Student: The target is the N-terminal domain-containing protein of the DsbD protein-disulfide reductase family from Massilia: MPKKSSFKYIFLLAVSVGLLPNSLAHASTSAAIQQKISTLFSNANEDELLEPEKAFKSRISATGAGLLVDLVPAKGYYLYKDKIRFALKDAKGVIIGAINLPKGEIKMDATFGKMEVYRYPVQVNIALERMATTRTITVVTSYQGCHEKTGVCYPPVVTSEKVLLPKK

The starting design is a 77-residue minibinder: NFDPNVQIKIVPVKDEDGNLQFIVRAKSKKGAYYFLVHEDLRIEVLQKTGDLTEEERERYERYALEFVRERLRRERQ

Predicted structure:
Amino acid sequence: MPKKSSFKYIFLLAVSVGLLPNSLAHASTSAAIQQKISTLFSNANEDELLEPEKAFKSRISATGAGLLVDLVPAKGYYLYKDKIRFALKDAKGVIIGAINLPKGEIKMDATFGKMEVYRYPVQVNIALERMATTRTITVVTSYQGCHEKTGVCYPPVVTSEKVLLPKK
Amino acid sequence: NFDPNVQIKIVPVKDEDGNLQFIVRAKSKKGAYYFLVHEDLRIEVLQKTGDLTEEERERYERYALEFVRERLRRERQ
């Protein structure tokens, strides 16, 4: 009889091993990702995270030329310069002119790559062009930041604030 | 149903072929949602805990996609 009878057992072993090639490959990929999750998403120092309103504060003042906006990240937090936005509501005859954002610091951010950030209080001067006697406007401010040590980012903060402008 | 205090962490990783991907954790008081954003922006669910609704998970996916799109744009510049 042929010496090939032992190859039937080899074929059965190969079929058993080969029956799950995609499942084994997929499981290995998922297991590698799960190990990265446990390593990359440690909860260390996350119990120290501030509430959003304490992590980032904003204040708006009227000036002769327009507005001064103070944006203040708490210690250990930073704001993305490119995420700072301003708009007006209820501002008939009043439009935003020049917006002067100071130079920030360059950060190699794991999430965004190379970004300009503010780790310290920042003052933003906003010129207003006033073509009417409107004195009360609503200023909408948007900004976003993260906690440096943990890499945890907060949702964008959007505030609305009524501002009384000086007499023209 | 919305939690304004959701905490997002996005970590870039490479797959076995060297393609850039992003593992995302969206964490709130109601639970945690882990998902993978592929280079082509396809979402793959990795892990879910707690009582997050489908609407909440979709919102967190859109939020993460904003970050990832911007990052990929910067990589090509």
């Amino acid at each position: 009889m042929p010496k090939k009878s032992s190859f039937k057992y080899i074929f059965l072993l190969a079929v058993s091993v080969g029956l799950l090639p995609n499942s084994l490959a997929h499981a290995s990929t998922s297991a590698a990702i799960q190990q990265k999750i446990s390593t990359l998403f440690s909860n260390a120092n996350e119990d120290e995270l501030l509430e959003p309103e304490k992590a980032f504060k904003s204040r708006i003042s009227a000036t002769g030329a327009g507005l001064l906006v103070d944006l203040v990240p708490a210690k250990g937090y930073y704001l993305y310069k490119d995420k700072i936005r301003f708009a007006l509501k209820d501002a008939k005859g009043v439009i935003i002119g020049a917006i002067n954002l100071p130079k920030g610091e360059i950060k190699m951010d794991a999430t965004f790559g190379k970004m300009e950030v503010y780790r310290y209080p920042v003052q933003v001067n906003i010129a207003l062009e006033r073509m009417a006697t409107t004195r009360t406007i609503t200023v909408v401010t948007s900004y976003q930041g993260c906690h440096e040590k943990t890499g945890v980012c907060y949702p964008p903060v959007v505030t609305s604030e009524k501002v009384l402008l000086p007499k023209k | 149903n919305f939690d304004p205090n959701v905490q997002i962490k996005i970590v870039p990783v490479k797959d076995e072929d060297g393609n850039l991907q992003f593992i995302v954790r969206a964490k709130s008081k109601k639970g945690a949602y882990y998902f993978l954003v592929h280079e082509d922006l396809r979402i793959e669910v990795l892990q879910k805990t707690g009582d997050l609704t489908e609407e909440e998970r979709e919102r967190y996916e859109r939020y993460a996609l904003e970050f990832v799109r911007e990052r990929l744009r910067r990589e090509r510049q």

Where do they meet?

Tutor: All structures and effects on binding here are computed, not measured. The binder's first strand pairs with the target through backbone hydrogen bonding between its I8 and target C153. Binder V11, I23, R25 and Y34 gather around target F41, while binder R25 and K27 form salt bridges with target E46. The binder's helix reaches the target loops around F112 and P155.

Student: What happens with K9P and E44P in the binder?

Tutor: K9, in the first strand, lies against target F41 and hydrogen-bonds to the backbone of target T150. E44, in the fourth strand, has no lasting contact. The mutant ranks lower, so the starting design stays. Its pose is uncertain, but proline lacks a backbone NH and could disrupt either strand.

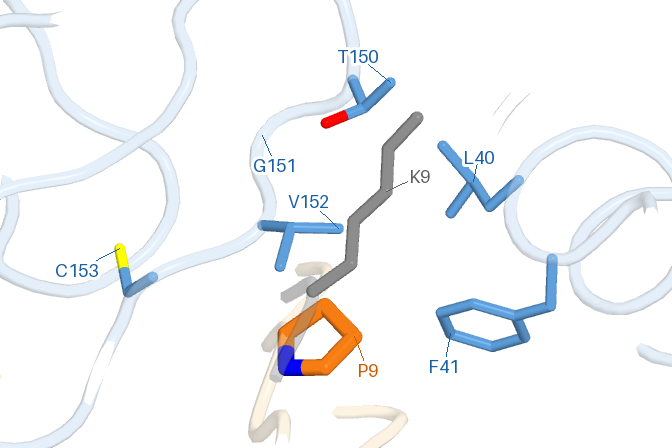
K9P near target F41, T150 and C153, with the old side chain gray, the new one orange and target residues blue. Each close-up shows one of several predicted models, with close polar atoms joined by dashes; some don't hold up in repeat predictions, and the text doesn't count them.

Student: What about V11Y with I23F?

Tutor: V11, in the first strand, touches target L40 and F41; I23, in the second, touches target K36 and F41. Predicted binding is weaker, and the pair is dropped. No reliable pose emerges, so it is only a guess that the added rings crowd this hydrophobic patch.

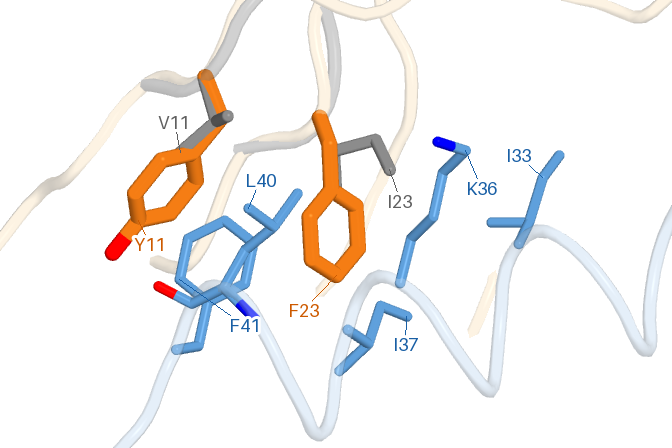
V11Y and I23F laid onto the earlier pose, with target K36, I37, L40 and F41.

Student: And A32S with E75M?

Tutor: Neither A32, in the third strand, nor E75, in the helix, consistently touches the target. This mutant ranks far higher and becomes the best design so far. The new residues make no steady contact either. Elsewhere, binder F2 gains target P155 and P156, and binder P4 gains target P52, while binder V6, K27 and Y63 give up some contact. The effect may be indirect, and neither change can be credited alone.

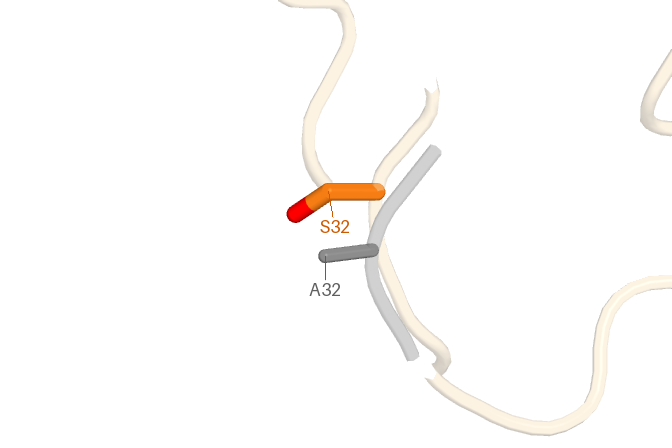
A32S, with no target residue near enough to draw.

Student: What does Q47R do on top of those?

Tutor: Q47, in the fourth strand, rests against target I37. The change is predicted to destabilize the complex greatly and is discarded. The binder takes a different pose, with R47 against target G151, so the loss is hard to trace to any local interaction.

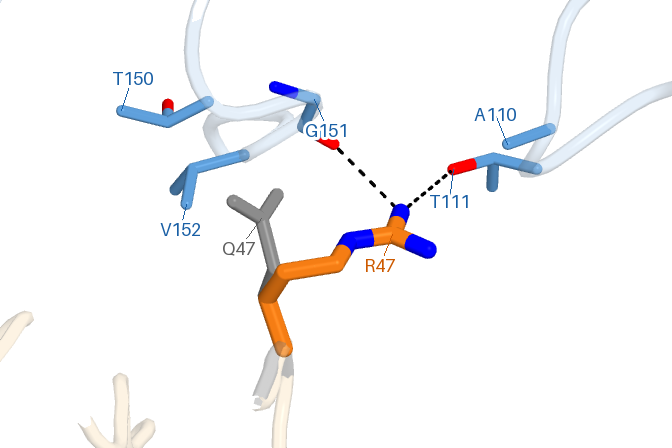
Q47R with the old binder laid onto the new pose, near target T150, G151 and V152.

Student: How does R71L fare?

Tutor: R71, in the helix, hydrogen-bonds to the backbone of target A110 and T111 and leans on target T111 and F112. The predicted effect is strongly negative, so arginine stays. Leucine still touches T111 and F112, but its side chain cannot donate hydrogen bonds, which probably accounts for the loss.

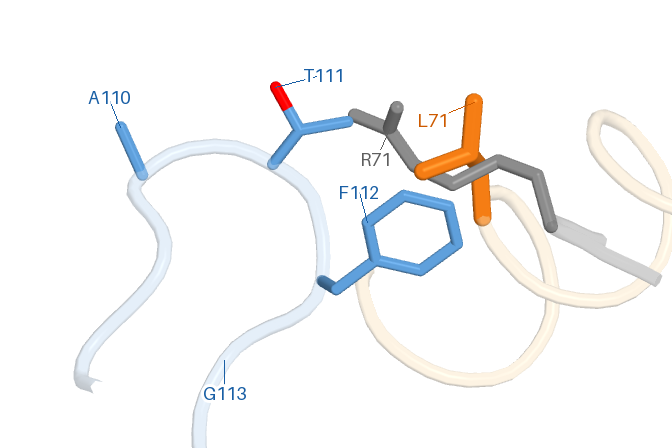
R71L beside target A110, T111 and F112.

Student: And R71I?

Tutor: It replaces the same arginine on the target's A110 to F112 loop. The mutant ranks far lower and is set aside. Isoleucine also keeps the packing without the hydrogen bonds, while contacts around target P155 reshuffle. A differently shaped hydrocarbon apparently cannot supply what is missing.

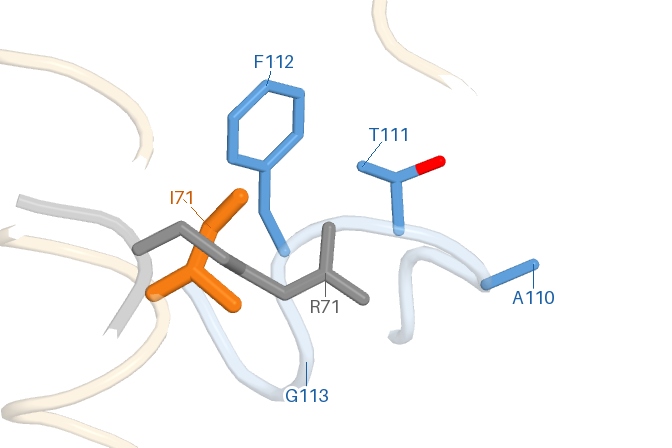
R71I beside target A110, T111 and F112.

Student: What comes of K14E?

Tutor: K14 sits in the first strand without a steady target partner. The change is predicted to strengthen binding and is kept. Glutamate has no steady partner either, so contacts don't explain the gain, though reversing a charge could act at longer range.

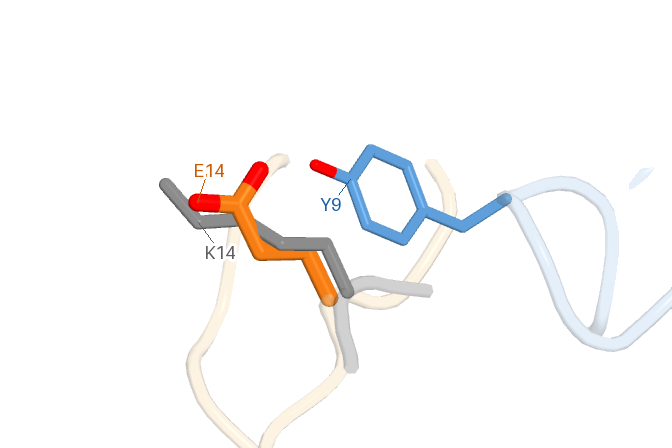
K14E with target Y9.

Student: Then E14A together with E16D?

Tutor: Neither E14 nor E16, in the following loop, holds a regular target contact. Predicted binding is weaker, so both glutamates remain. The replacements form no steady contacts. Losing the negative charge at position 14 may matter, but shortening residue 16 could also contribute.

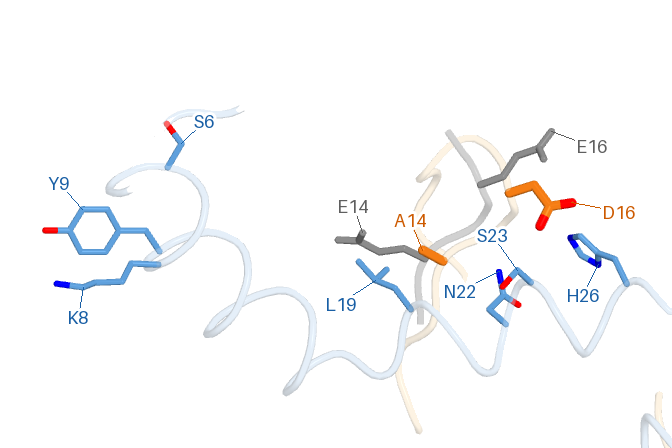
E14A and E16D with target residues including K8, Y9 and N22.

Student: What about the binder's I10R?

Tutor: This first-strand isoleucine only grazes target A110 and T111. The change is predicted to weaken binding sharply and is dropped. R10 touches T111 and hydrogen-bonds to the backbone of both residues, while binder R71 loses those same interactions. The arginines seem to compete for one site, so a new hydrogen bond need not be a net gain.

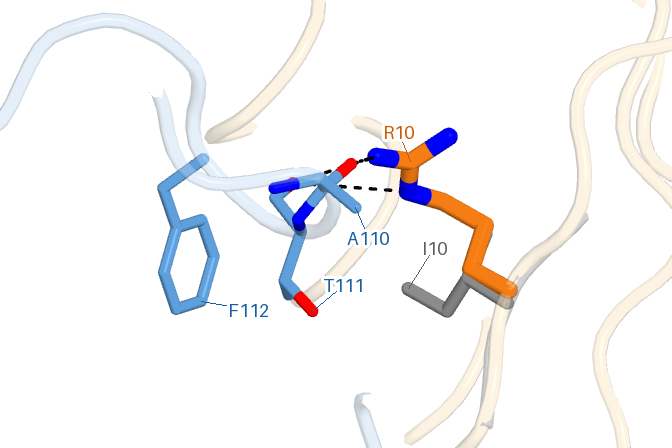
Binder I10R beside target A110, T111 and F112.

Student: And R25M?

Tutor: R25, in the second strand, lies against target F41, hydrogen-bonds to target N43 and forms a salt bridge with target E46. The mutant ranks much lower, so R25 stays. Its placement is unreliable, but a likely reason is that methionine can mimic arginine's nonpolar stem and not its charged tip.

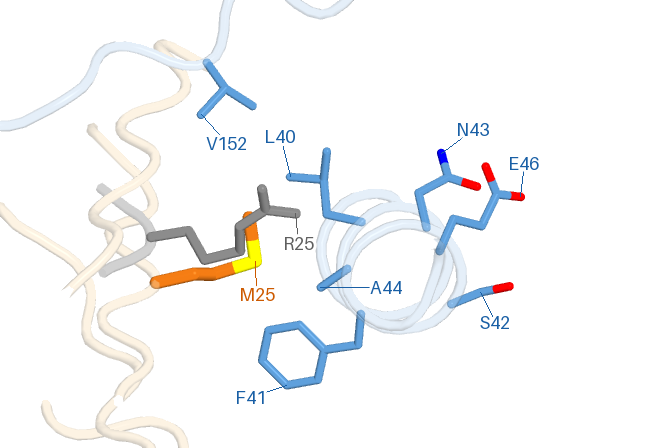
R25M near target F41, N43 and E46.

Student: How about F2N with E58R?

Tutor: F2, in the opening loop, rests on target P155 and P156; E58, in the helix, has no persistent contact. The predicted effect is positive, and both changes join the best design so far. N2 hydrogen-bonds to the backbone of target P156, while R58 finds no steady partner. Binder P4 and V6 now reach target P155, and binder Q7 reaches target L49. The smaller asparagine may let the loop settle closer, though its effect cannot be separated from that of E58R.

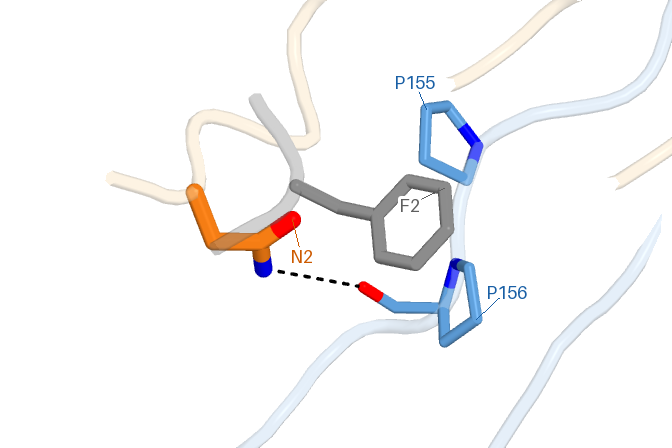
F2N beside target P155 and P156.

Student: What do P4A and E14R do?

Tutor: P4, in the opening loop, nestles among target P52, P155 and V157, and E14 now brushes target K36. The pair is predicted to destabilize the complex greatly and is not kept. The pose shifts: A4 only skims target E51, R14 has no steady partner, and binder N5, V6 and I10 lose packing. Proline's rigid ring may organize the loop, but the charge reversal could also be responsible.

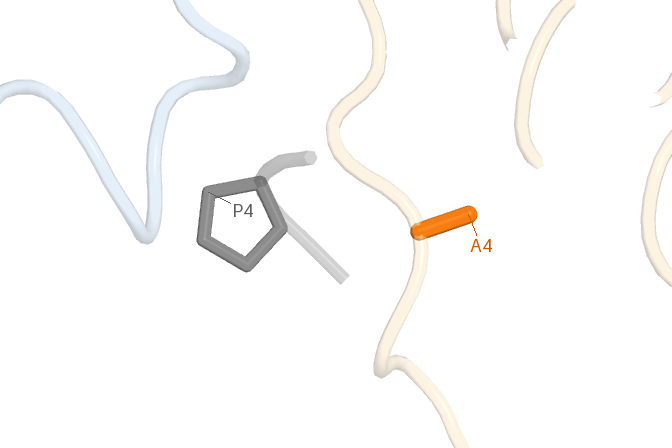
P4A with the old binder laid onto the new pose and no target residue near enough to draw.

Student: What does Q47R do in the present design?

Tutor: Here Q47 makes only glancing contact with target I37. Predicted binding is essentially unchanged, and glutamine stays. R47 touches I37 and hydrogen-bonds to target Q34 and S38, and binder L46 also bonds to Q34. These bonds may merely replace ones to water. The same change ranked far lower before K14E, F2N and E58R, so its effect appears to depend on the surrounding sequence.

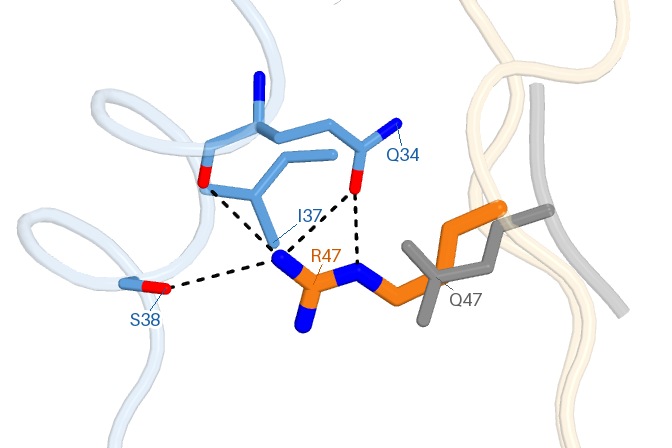
Q47R beside target Q34, I37 and S38.

Student: And Q7E with E14R?

Tutor: Q7, in the first strand, lies against target L49 and V152, while E14 lightly touches target K36. This mutant ranks far lower and is discarded. The binder sits differently, with E7 lacking a steady partner and R14 just reaching target P155 and P156. A charge may be unwelcome against the nonpolar L49 and V152, but both mutants carrying E14R fare poorly, so Q7E cannot be singled out.

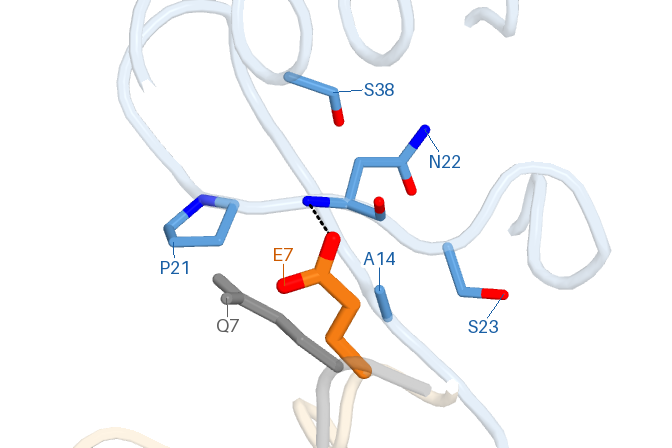
Q7E with the old binder laid onto the new pose, near target P21, N22 and S23.

Student: What happens with V6Q and Y63S?

Tutor: V6, in the opening loop, and Y63, in the helix, both press on target P155. The predicted effect is negative, so neither change is kept. Q6 still meets P155, but S63 hardly reaches it, and binder P4 loses its contact there. Less nonpolar cover over that proline is a plausible cause.

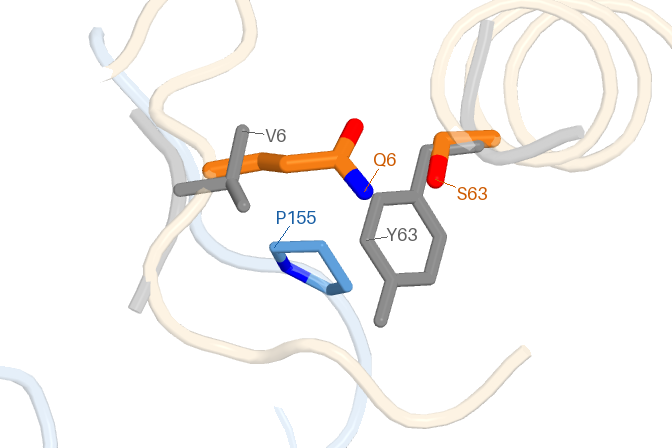
V6Q and Y63S around target P155.

Student: How does N5G fare?

Tutor: N5, in the opening loop, sits against target P52. Predicted binding is much weaker, and asparagine stays. The binder adopts another pose, where G5 only brushes target E51 and K54. Glycine removes the side chain and frees the backbone, either of which might unseat the loop.

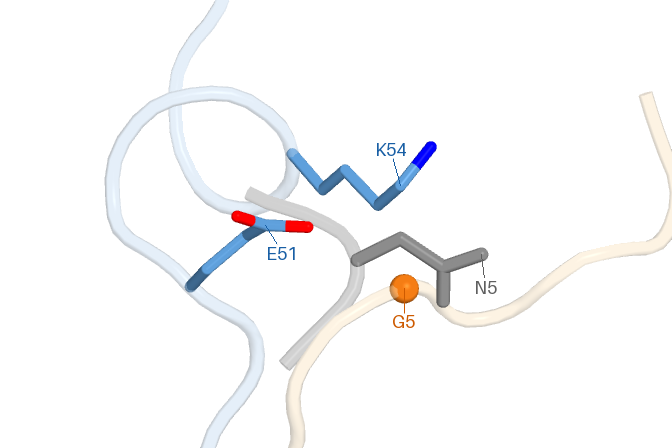
N5G with the old binder laid onto the new pose, near target E51 and K54.

Student: And E16I with R71M?

Tutor: Loop residue E16 grazes the target's I10, while R71 hydrogen-bonds to and lies along the target's A110 to F112 loop. The pair is predicted to weaken binding greatly and is dropped. I16 has no steady contact, and M71 keeps the packing without the hydrogen bonds. Binder I10 and E70 also lose packing against target T111 and K83, respectively. The leucine and isoleucine results point to R71M, although E16I may contribute.

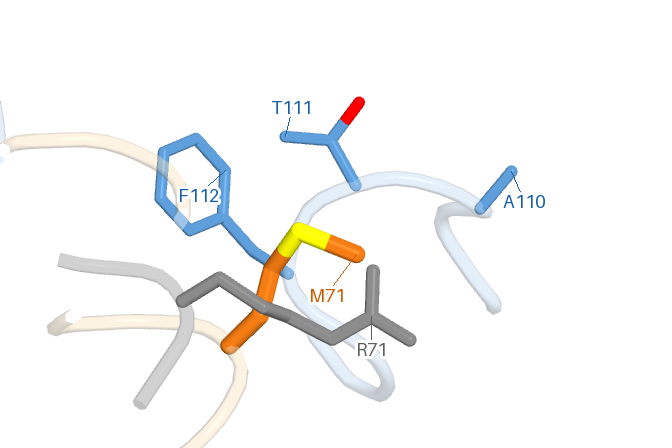
R71M beside target A110, T111 and F112.

Student: Which design is best overall?

Tutor: The one carrying F2N, K14E, A32S, E58R and E75M, which ranks far higher than the start and has a confidently predicted interface: NNDPNVQIKIVPVEDEDGNLQFIVRAKSKKGSYYFLVHEDLRIEVLQKTGDLTEEERRRYERYALEFVRERLRRMRQ

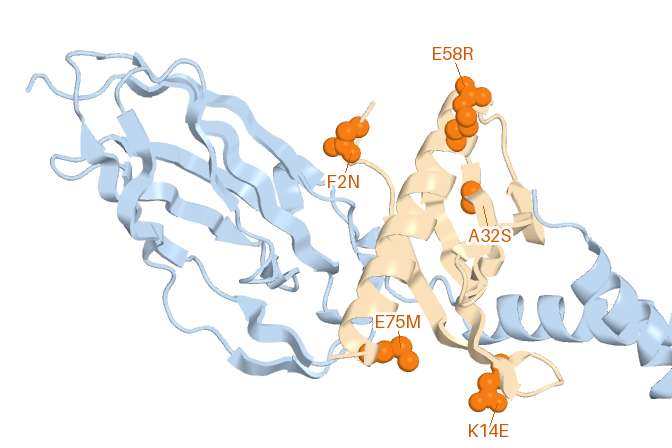
The final complex, with the target pale blue, the binder pale orange and side chains that differ from the start as orange spheres.

Student: So what does this target want from a binder?

Tutor: The predictions favor a strand paired through binder I8 with target C153, flanked by packing and well-placed polar groups. The clearest preferences are arginine at binder position 71, bonding to the backbone of target A110 and T111, and arginine at 25, spanning target F41 and E46. They also favor N5 against target P52.

Paired changes suggest, less firmly, keeping the binder's aliphatic V11 and I23 on target F41, its P4, V6 and Y63 around target P155, its neutral Q7 by target L49 and V152, and its small, polar N2 by target P156. Glutamate is favored at binder position 14 despite scant contact.

The predictions argue against hydrophobic replacements for either key arginine, a competing arginine at binder position 10, glycine at 5 and, more tentatively, prolines in the strands or aromatic rings at 11 and 23.